Interviewer: What is the target?

Designer: A single-stranded DNA-binding protein from Thermoprotei, possibly just one domain of it. The site is a face of strands with exposed aromatic side chains, bordered by loops rich in arginine and lysine.

Interviewer: The target sequence is: MGKEVKIKDLKPGMDNITVKVRVLEASKPKVIQTRKGSRVISEALVGDETGRTRMTLWGRKAGSIKAGEVIRLKKAFVTAFRGVAQLNIGKQGEIVRLDDSEVVASNKIPENSPKAETSRRPYKRMPFKKFGGKGGRRE

The starting design, a three-helix minibinder, is: SEEEFEEMLAKAEEAFERLERKRNKLSEEDREYFMDDVDNLTRYMYYKEGMDPEEIVDFILYKYGL

The two are predicted to dock like this:
């Protein structure tokens, strides 16, 4: 079992982690149309006694949870978006239902979300940085 | 591999141009995070979800609601 992590301690780039959460909100599956095909996802808001954050459920996981459920996410990974560390559960991940008592009630879950730390070094390799007339100068 | 990721990025200019053209539609706050968001999502969508550049751009636009 991977390391169990509290919501407040999530950091972008974490991989193969275990998180125990209550589902606060969960969406129905949505299809994202891409030029190469489609992807199925759903979104959720999850939390524990230390905070809350958004989670993306990929593929078969999409639509598989509902508000109120208490779950353990295994082999989750963490991304950053809008300055917030966010959870993901994909093909390699597992969702295990737990007893209701394992996570605090929804009204005890803090509103705060984990901040994503940014790199201190500029991005160097993103191809589009040249389009704004400042190509290659960000470090 | 990291080498394959770098090669993908080098060839993806056209795809990421679609994303750059939408940058002006972002709020000032969202533009503050734009480069960090794009870098992070591009890397992890490539490694964890196997997305190519066109898919990555479409997903990022989805995340911003564009």
């Amino acid at each position: 079992m991977g390391k169990e992590v509290k919501i407040k301690d999530l950091k972008p780039g974490m991989d193969n982690i275990t998180v125990k959460v209550r589902v606060l909100e969960a969406s129905k599956p949505k299809v994202i149309q891409t030029r190469k095909g489609s992807r199925v996802i759903s979104e959720a808001l999850v939390g524990d006694e230390t905070g809350r954050t958004r989670m993306t459920l990929w593929g078969r996981k999409a639509g598989s949870i509902k508000a109120g459920e208490v779950i353990r996410l295994k082999k989750a990974f963490v991304t950053a978006f809008r300055g917030v560390a966010q959870l993901n559960i994909g093909k390699q991940g597992e969702i295990v239902r737990l007893d209701d008592s394992e996570v605090v009630a929804s009204n005890k879950i803090p509103e705060n979300s984990p901040k994503a730390e940014t790199s201190r070094r500029p991005y160097k390799r993103m191809p589009f940085k040249k389009f704004g007339g400042k190509g290659g100068r960000r470090e | 591999s990291e080498e394959e990721f770098e090669e993908m990025l080098a060839k993806a200019e056209e795809a990421f141009e679609r994303l750059e053209r939408k940058r002006n539609k972002l709020s000032e706050e969202d533009r503050e995070y734009f480069m960090d968001d794009v870098d992070n999502l591009t890397r992890y969508m490539y490694y964890k979800e196997g997305m190519d550049p066109e898919e990555i751009v479409d997903f990022i636009l989805y995340k911003y609601g564009l």

How do they meet?

Designer: The binder's second and third helices lie across target W58, F77 and F81, while its first helix meets the target's tail around F128. All structures and binding effects here are computed predictions, not laboratory measurements.

Interviewer: What does E17F do in the first helix?

Designer: The modelled interaction gets much weaker. Neither glutamate nor phenylalanine holds a steady target contact, yet the binder shifts, and its E54 loses a salt bridge to target R35. An aromatic ring without a partner may be a liability, though local contacts don't explain the loss.

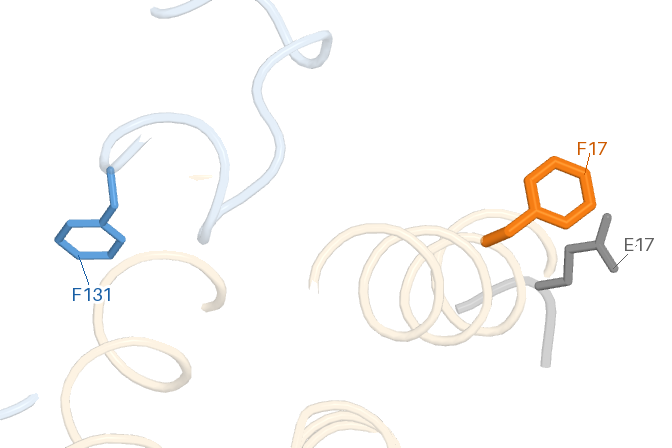
E17F near target F131, with the old side chain gray, the new one orange and target residues blue. In every panel, a dashed line is a polar contact in that particular model; only those that persist from model to model count as bonds in the text.

Interviewer: How about Y44Q in the second helix, with F59M and Y64I in the third?

Designer: Predicted binding is about the same, so the starting design remains the reference, the best so far. Q44 gives up target G13 but reaches F77 and hydrogen-bonds to N88. Flexible M59 keeps target I32 and W58 and adds T34, R39 and I41, while I64 still rests against F81. Together, these aromatic rings seem replaceable.

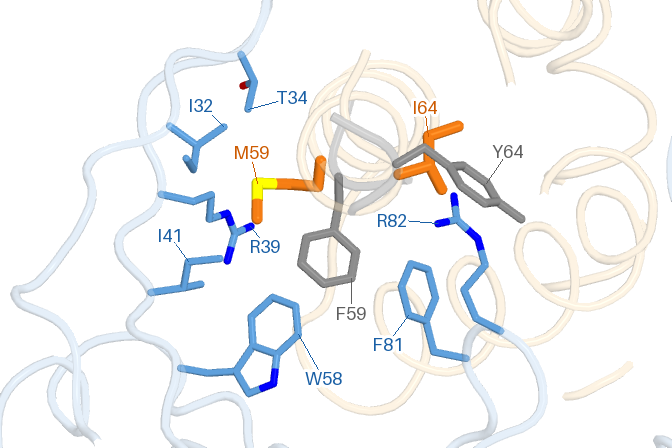
F59M and Y64I among target I32, I41, W58 and F81.

Interviewer: And E6K, E17R and L41M?

Designer: That variant is predicted to bind worse. Positions 6 and 17 have no steady target contact before or after. In the second helix, L41 lies against target F81, which methionine only grazes. Looser packing could be responsible, as could added positive charge near a basic target.

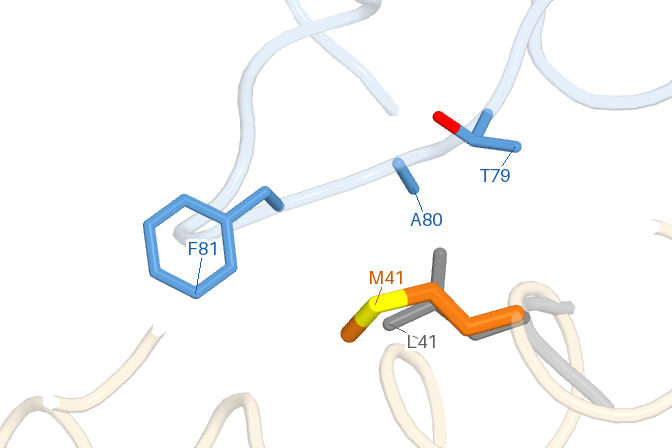
L41M beside target T79, A80 and F81.

Interviewer: What happens with N40S, in the second helix?

Designer: It comes out ahead in the prediction and becomes the reference. Like asparagine, serine sits against target T79 and A80 and hydrogen-bonds to the A80 backbone. Binder Y44 now reaches target W58 and F77, so the smaller side chain may let the helix settle better while keeping that bond.

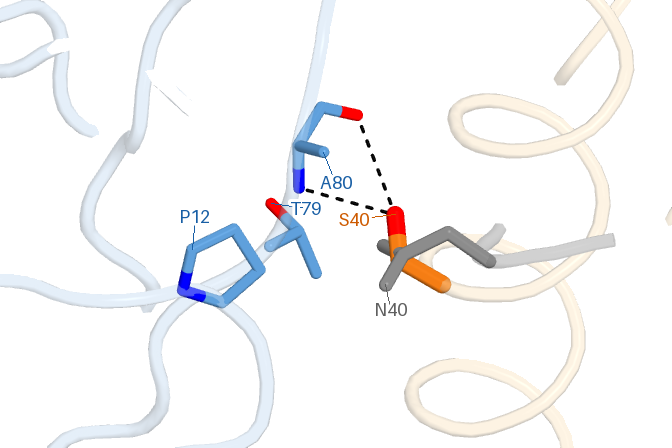
N40S with target P12, T79 and A80.

Interviewer: Back in the first helix, what about E20Y?

Designer: The modelled interaction weakens. Glutamate only brushes target F128, whereas tyrosine lies against Y123 and R125. But the binder moves, and its L41 and Y44 lose target F81 and W58. Gripping the tail here may cost contact with the strands.

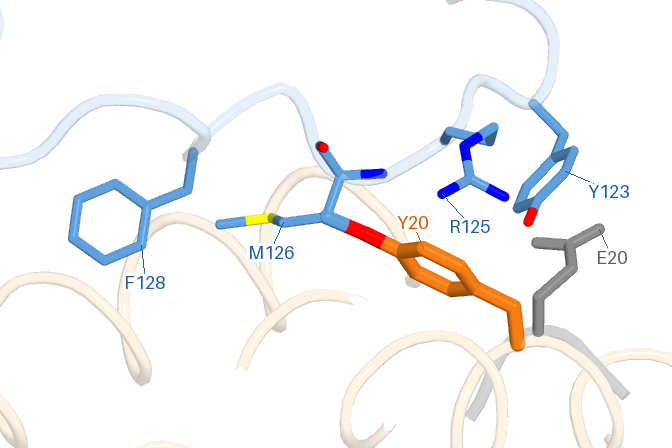
E20Y near target Y123, R125 and F128.

Interviewer: Suppose E2D is combined with D58E and F59Y in the third helix?

Designer: It is expected to be a much weaker binder. Position 2 stays clear of the target. The longer E58 loses aspartate's salt bridge and backbone hydrogen bond to target R35. Y59 hydrogen-bonds to target T56 but loses T34 and R39. Either the lost bonds or a hydroxyl in a greasy patch could be to blame.

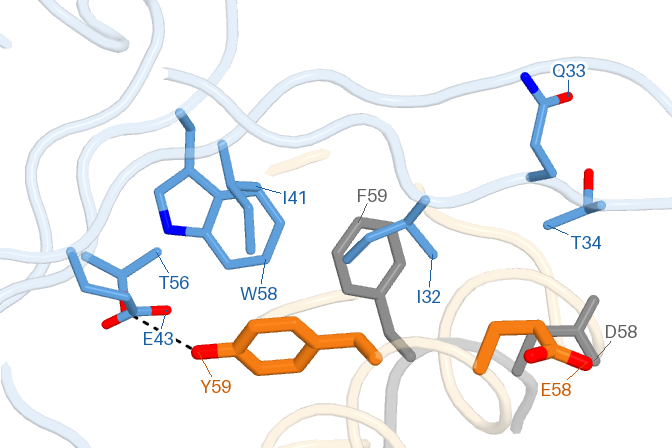
F59Y and D58E with target I32, T34, T56 and W58.

Interviewer: What does V38M do in the second helix?

Designer: It is predicted to destabilize the complex greatly. Valine has no steady contact in this reference, and methionine reaches target F128. However, the binder shifts, and its Y44 leaves target W58 and N88. The longer side chain may act as a wedge.

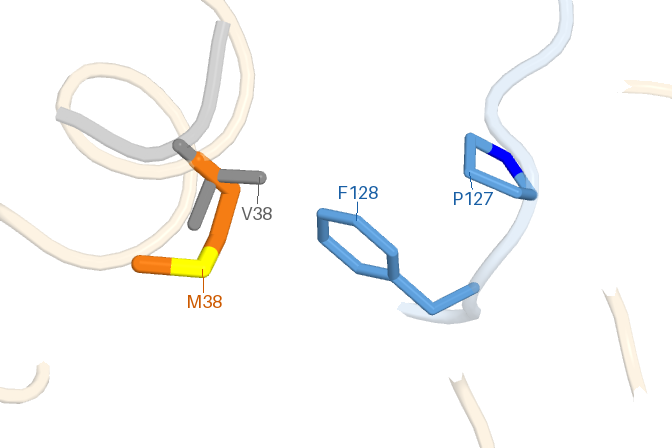
V38M next to target P127 and F128.

Interviewer: And its neighbour, D37Q?

Designer: That falls far behind in the prediction. Both side chains touch target F81 and hydrogen-bond to the R82 backbone, but binder Y33, S40 and L41 lose their packing on target R82, A80 and F81. Making the same bond with a longer side chain may push the helix outward, and the negative charge near R82 is gone too.

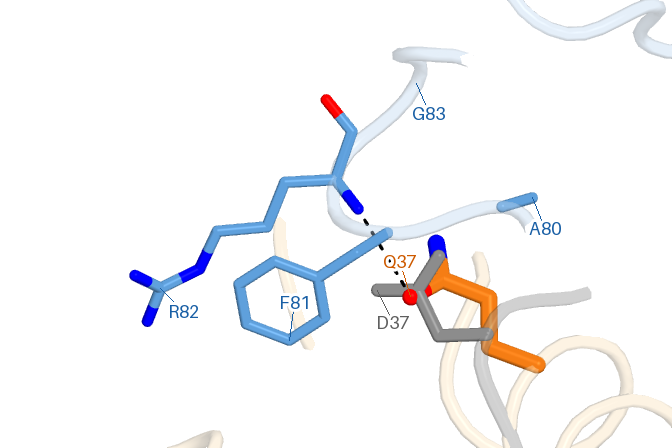
D37Q against target A80, F81, R82 and G83.

Interviewer: How do M35P and Y44E in the second helix fare with M51L in the following loop?

Designer: The modelled interaction is essentially unchanged, and the reference stays. P35 loses methionine's hold on target M126 and F128. E44 keeps target F77 and T79 but gives up W58 and N88, while L51 preserves contact with R39 and W58. Proline usually strains a helix, yet this combination tolerates it.

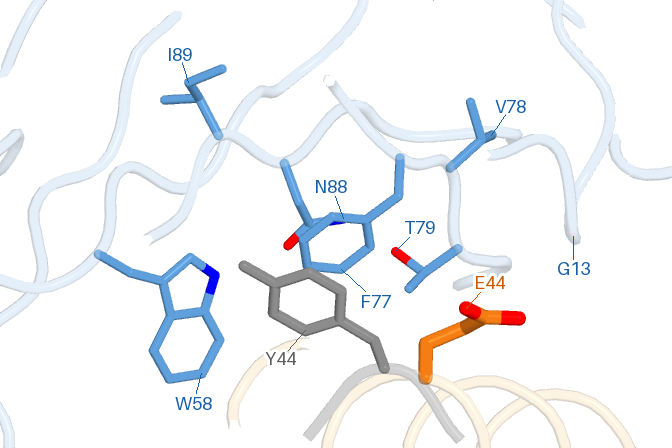
Y44E near target W58, F77, T79 and N88.

Interviewer: What if M35P comes with L41I and Y44Q instead?

Designer: Then the design is predicted to bind far worse. P35 only skims target R125, I41 keeps F81 but loses T79, and Q44 trades tyrosine's packing for a hydrogen bond to the V78 backbone. The binder also shifts. M35P and Y44Q each appear in a neutral variant, so branched isoleucine is a suspect, though it is never tested alone.

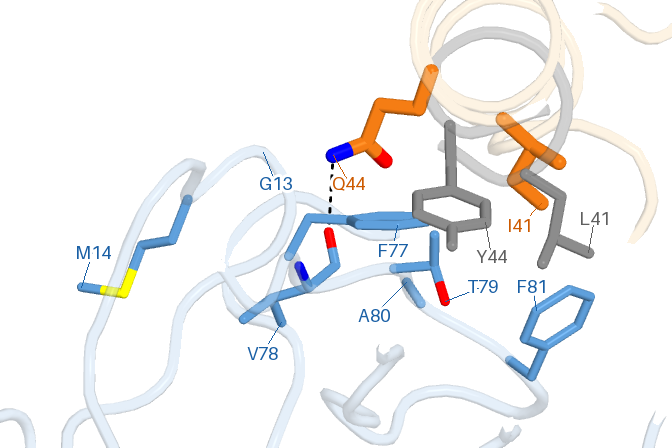
Y44Q and L41I along target F77, V78, T79 and F81.

Interviewer: Take N24E in the first helix, with Y44E and K48N in the second.

Designer: The modelled interaction gets stronger, and this variant is the new reference. Position 24 has no steady contact either way. E44 keeps target F77 and T79, losing W58 and N88, and N48 stays on F77 without lysine's salt bridge to D15. Binder E49 gains a salt bridge to target R39. All three replacements make the binder more negative, which plausibly suits this basic target, but none can be credited individually.

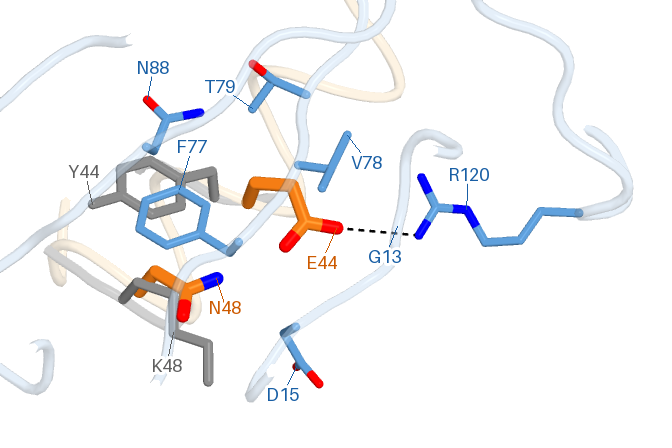
Y44E and K48N near target D15, F77, T79 and N88.

Interviewer: What does the loop replacement M51L do by itself?

Designer: Predicted binding holds level, so methionine stays. Leucine covers the same target residues, R39 and W58, while binder E49 exchanges its bonds to target R39 for one to the K91 backbone. Either hydrophobic side chain seems to serve.

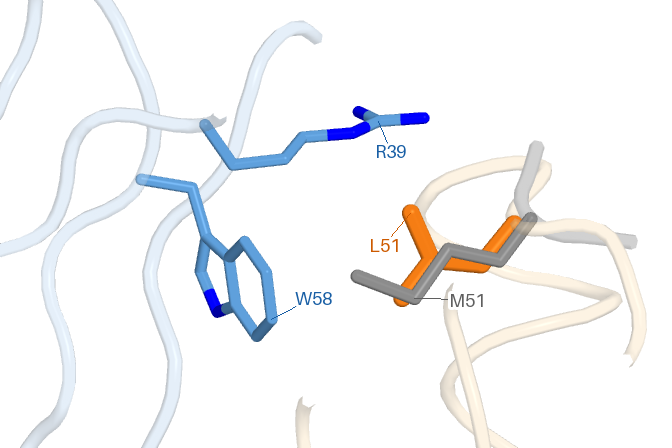
M51L against target R39 and W58.

Interviewer: And N48Q, toward the end of the second helix?

Designer: It comes out about even in the prediction and is not kept. Glutamine retains target F77 and reaches far enough to hydrogen-bond to D15. That bond may be worth little because water competes for the same groups.

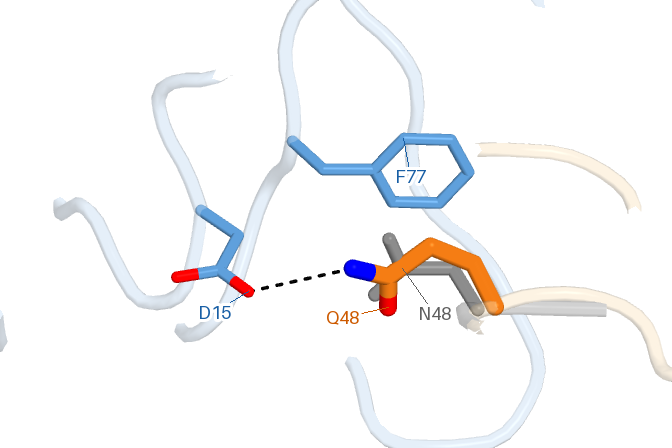
N48Q beside target D15 and F77.

Interviewer: What about E55M, F59Q and Y64W, all in the third helix?

Designer: A much weaker binder is expected. M55 loses glutamate's salt bridge to target R39 and its contact with K36. Polar Q59 keeps target W58 but lets go of I32, and W64 adds R82 to its F81 contact. The binder shifts, losing contacts with target F128. Removing both a charge pair and hydrophobic cover probably hurts, though their shares are unknown.

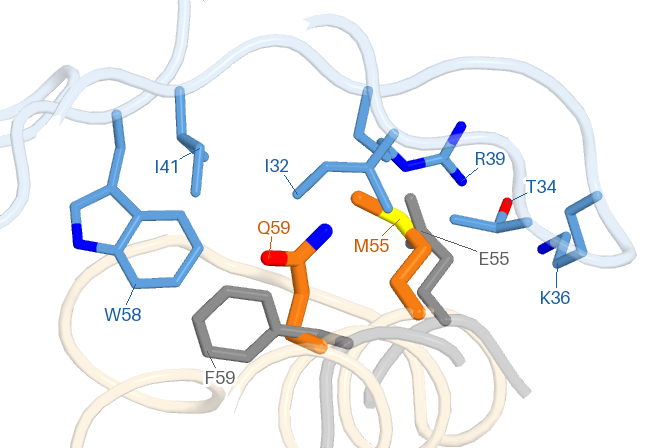
F59Q and E55M with target I32, K36, R39 and W58.

Interviewer: How does E13R fare in the first helix?

Designer: The modelled interaction hardly changes, and the reference stands. Glutamate only grazes target P127, and arginine finds no steady partner. Charge apparently matters little at this peripheral position.

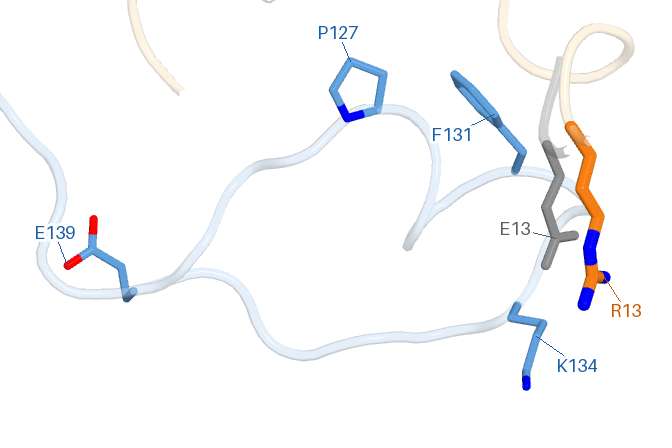
E13R near target P127, F131, K134 and E139.

Interviewer: And F16L in that helix, together with N48F and M51E?

Designer: They are predicted to destabilize the complex severely. L16 keeps target F128 but loses P127. F48 spreads from target F77 onto D15, N16, K75 and Q92, and E51 forms salt bridges to R39 and K91 but leaves W58. The binder moves, and its E49 loses its bonds to target R39. The new contacts may not make up for uncovering W58, though any of the three could contribute.

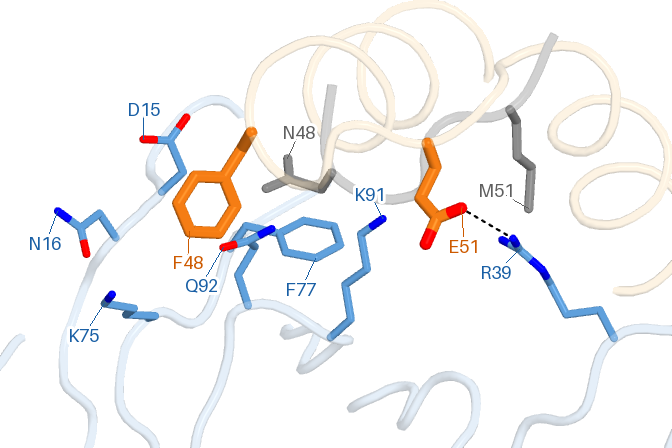
N48F and M51E among target D15, R39, F77 and K91.

Interviewer: What comes of E20N, E44Q and F59V, one in each helix?

Designer: The variant is predicted to bind about as well as the reference, which stays. N20 loses target F128, Q44 keeps F77 and T79, and V59 still touches I32 and W58. A smaller hydrophobic side chain seems sufficient at 59, and the charges at 20 and 44 look dispensable in this combination.

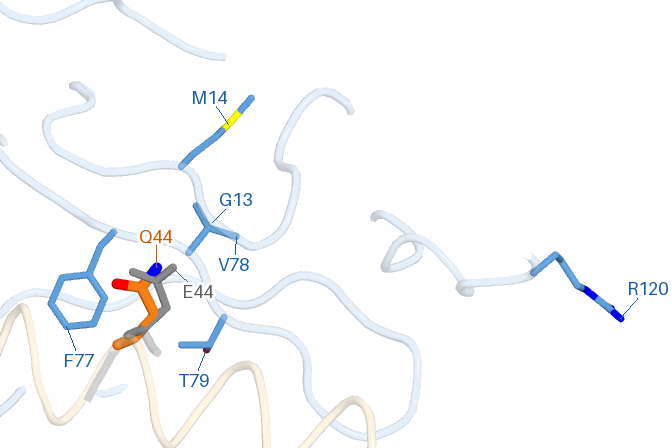
E44Q near target F77, V78 and T79.

Interviewer: Which design is best overall?

Designer: The one carrying N24E, N40S, Y44E and K48N. It is predicted to bind far better than the start, and its modelled interface is confident.

Its sequence is: SEEEFEEMLAKAEEAFERLERKREKLSEEDREYFMDDVDSLTREMYYNEGMDPEEIVDFILYKYGL

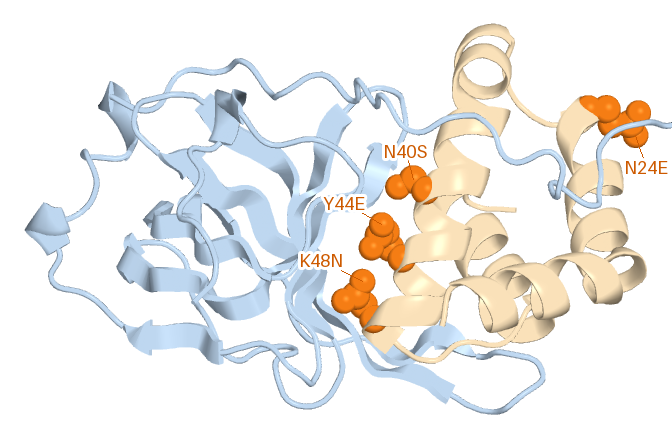
The whole final complex, target pale blue and binder pale orange, with side chains that differ from the start as orange spheres.

Interviewer: So what does this target want from a binder?

Designer: The predictions favor short polar side chains against the target backbone: aspartate at binder 37 for target R82, and serine at 40 for A80. These have the clearest support, each from a single replacement. They also favor hydrophobic residues at binder 51 and 59 around target W58 and I32, and keeping leucine at 41. Binder 44 and 48 can be polar while resting on target F77.

Around the rim, the favored design pairs acidic residues with the target's basic ones: binder D30 with R82, E49 and E55 with R39, and E54 and D58 at R35. That evidence is less direct.

The predictions argue against lengthening binder 37 or 38, or putting aromatic rings at 17 or 20. Variants with a polar group at 51 or 59 also fall behind, though always alongside other replacements. An added contact is no reason to keep a replacement if it pulls the helices off the target's strands.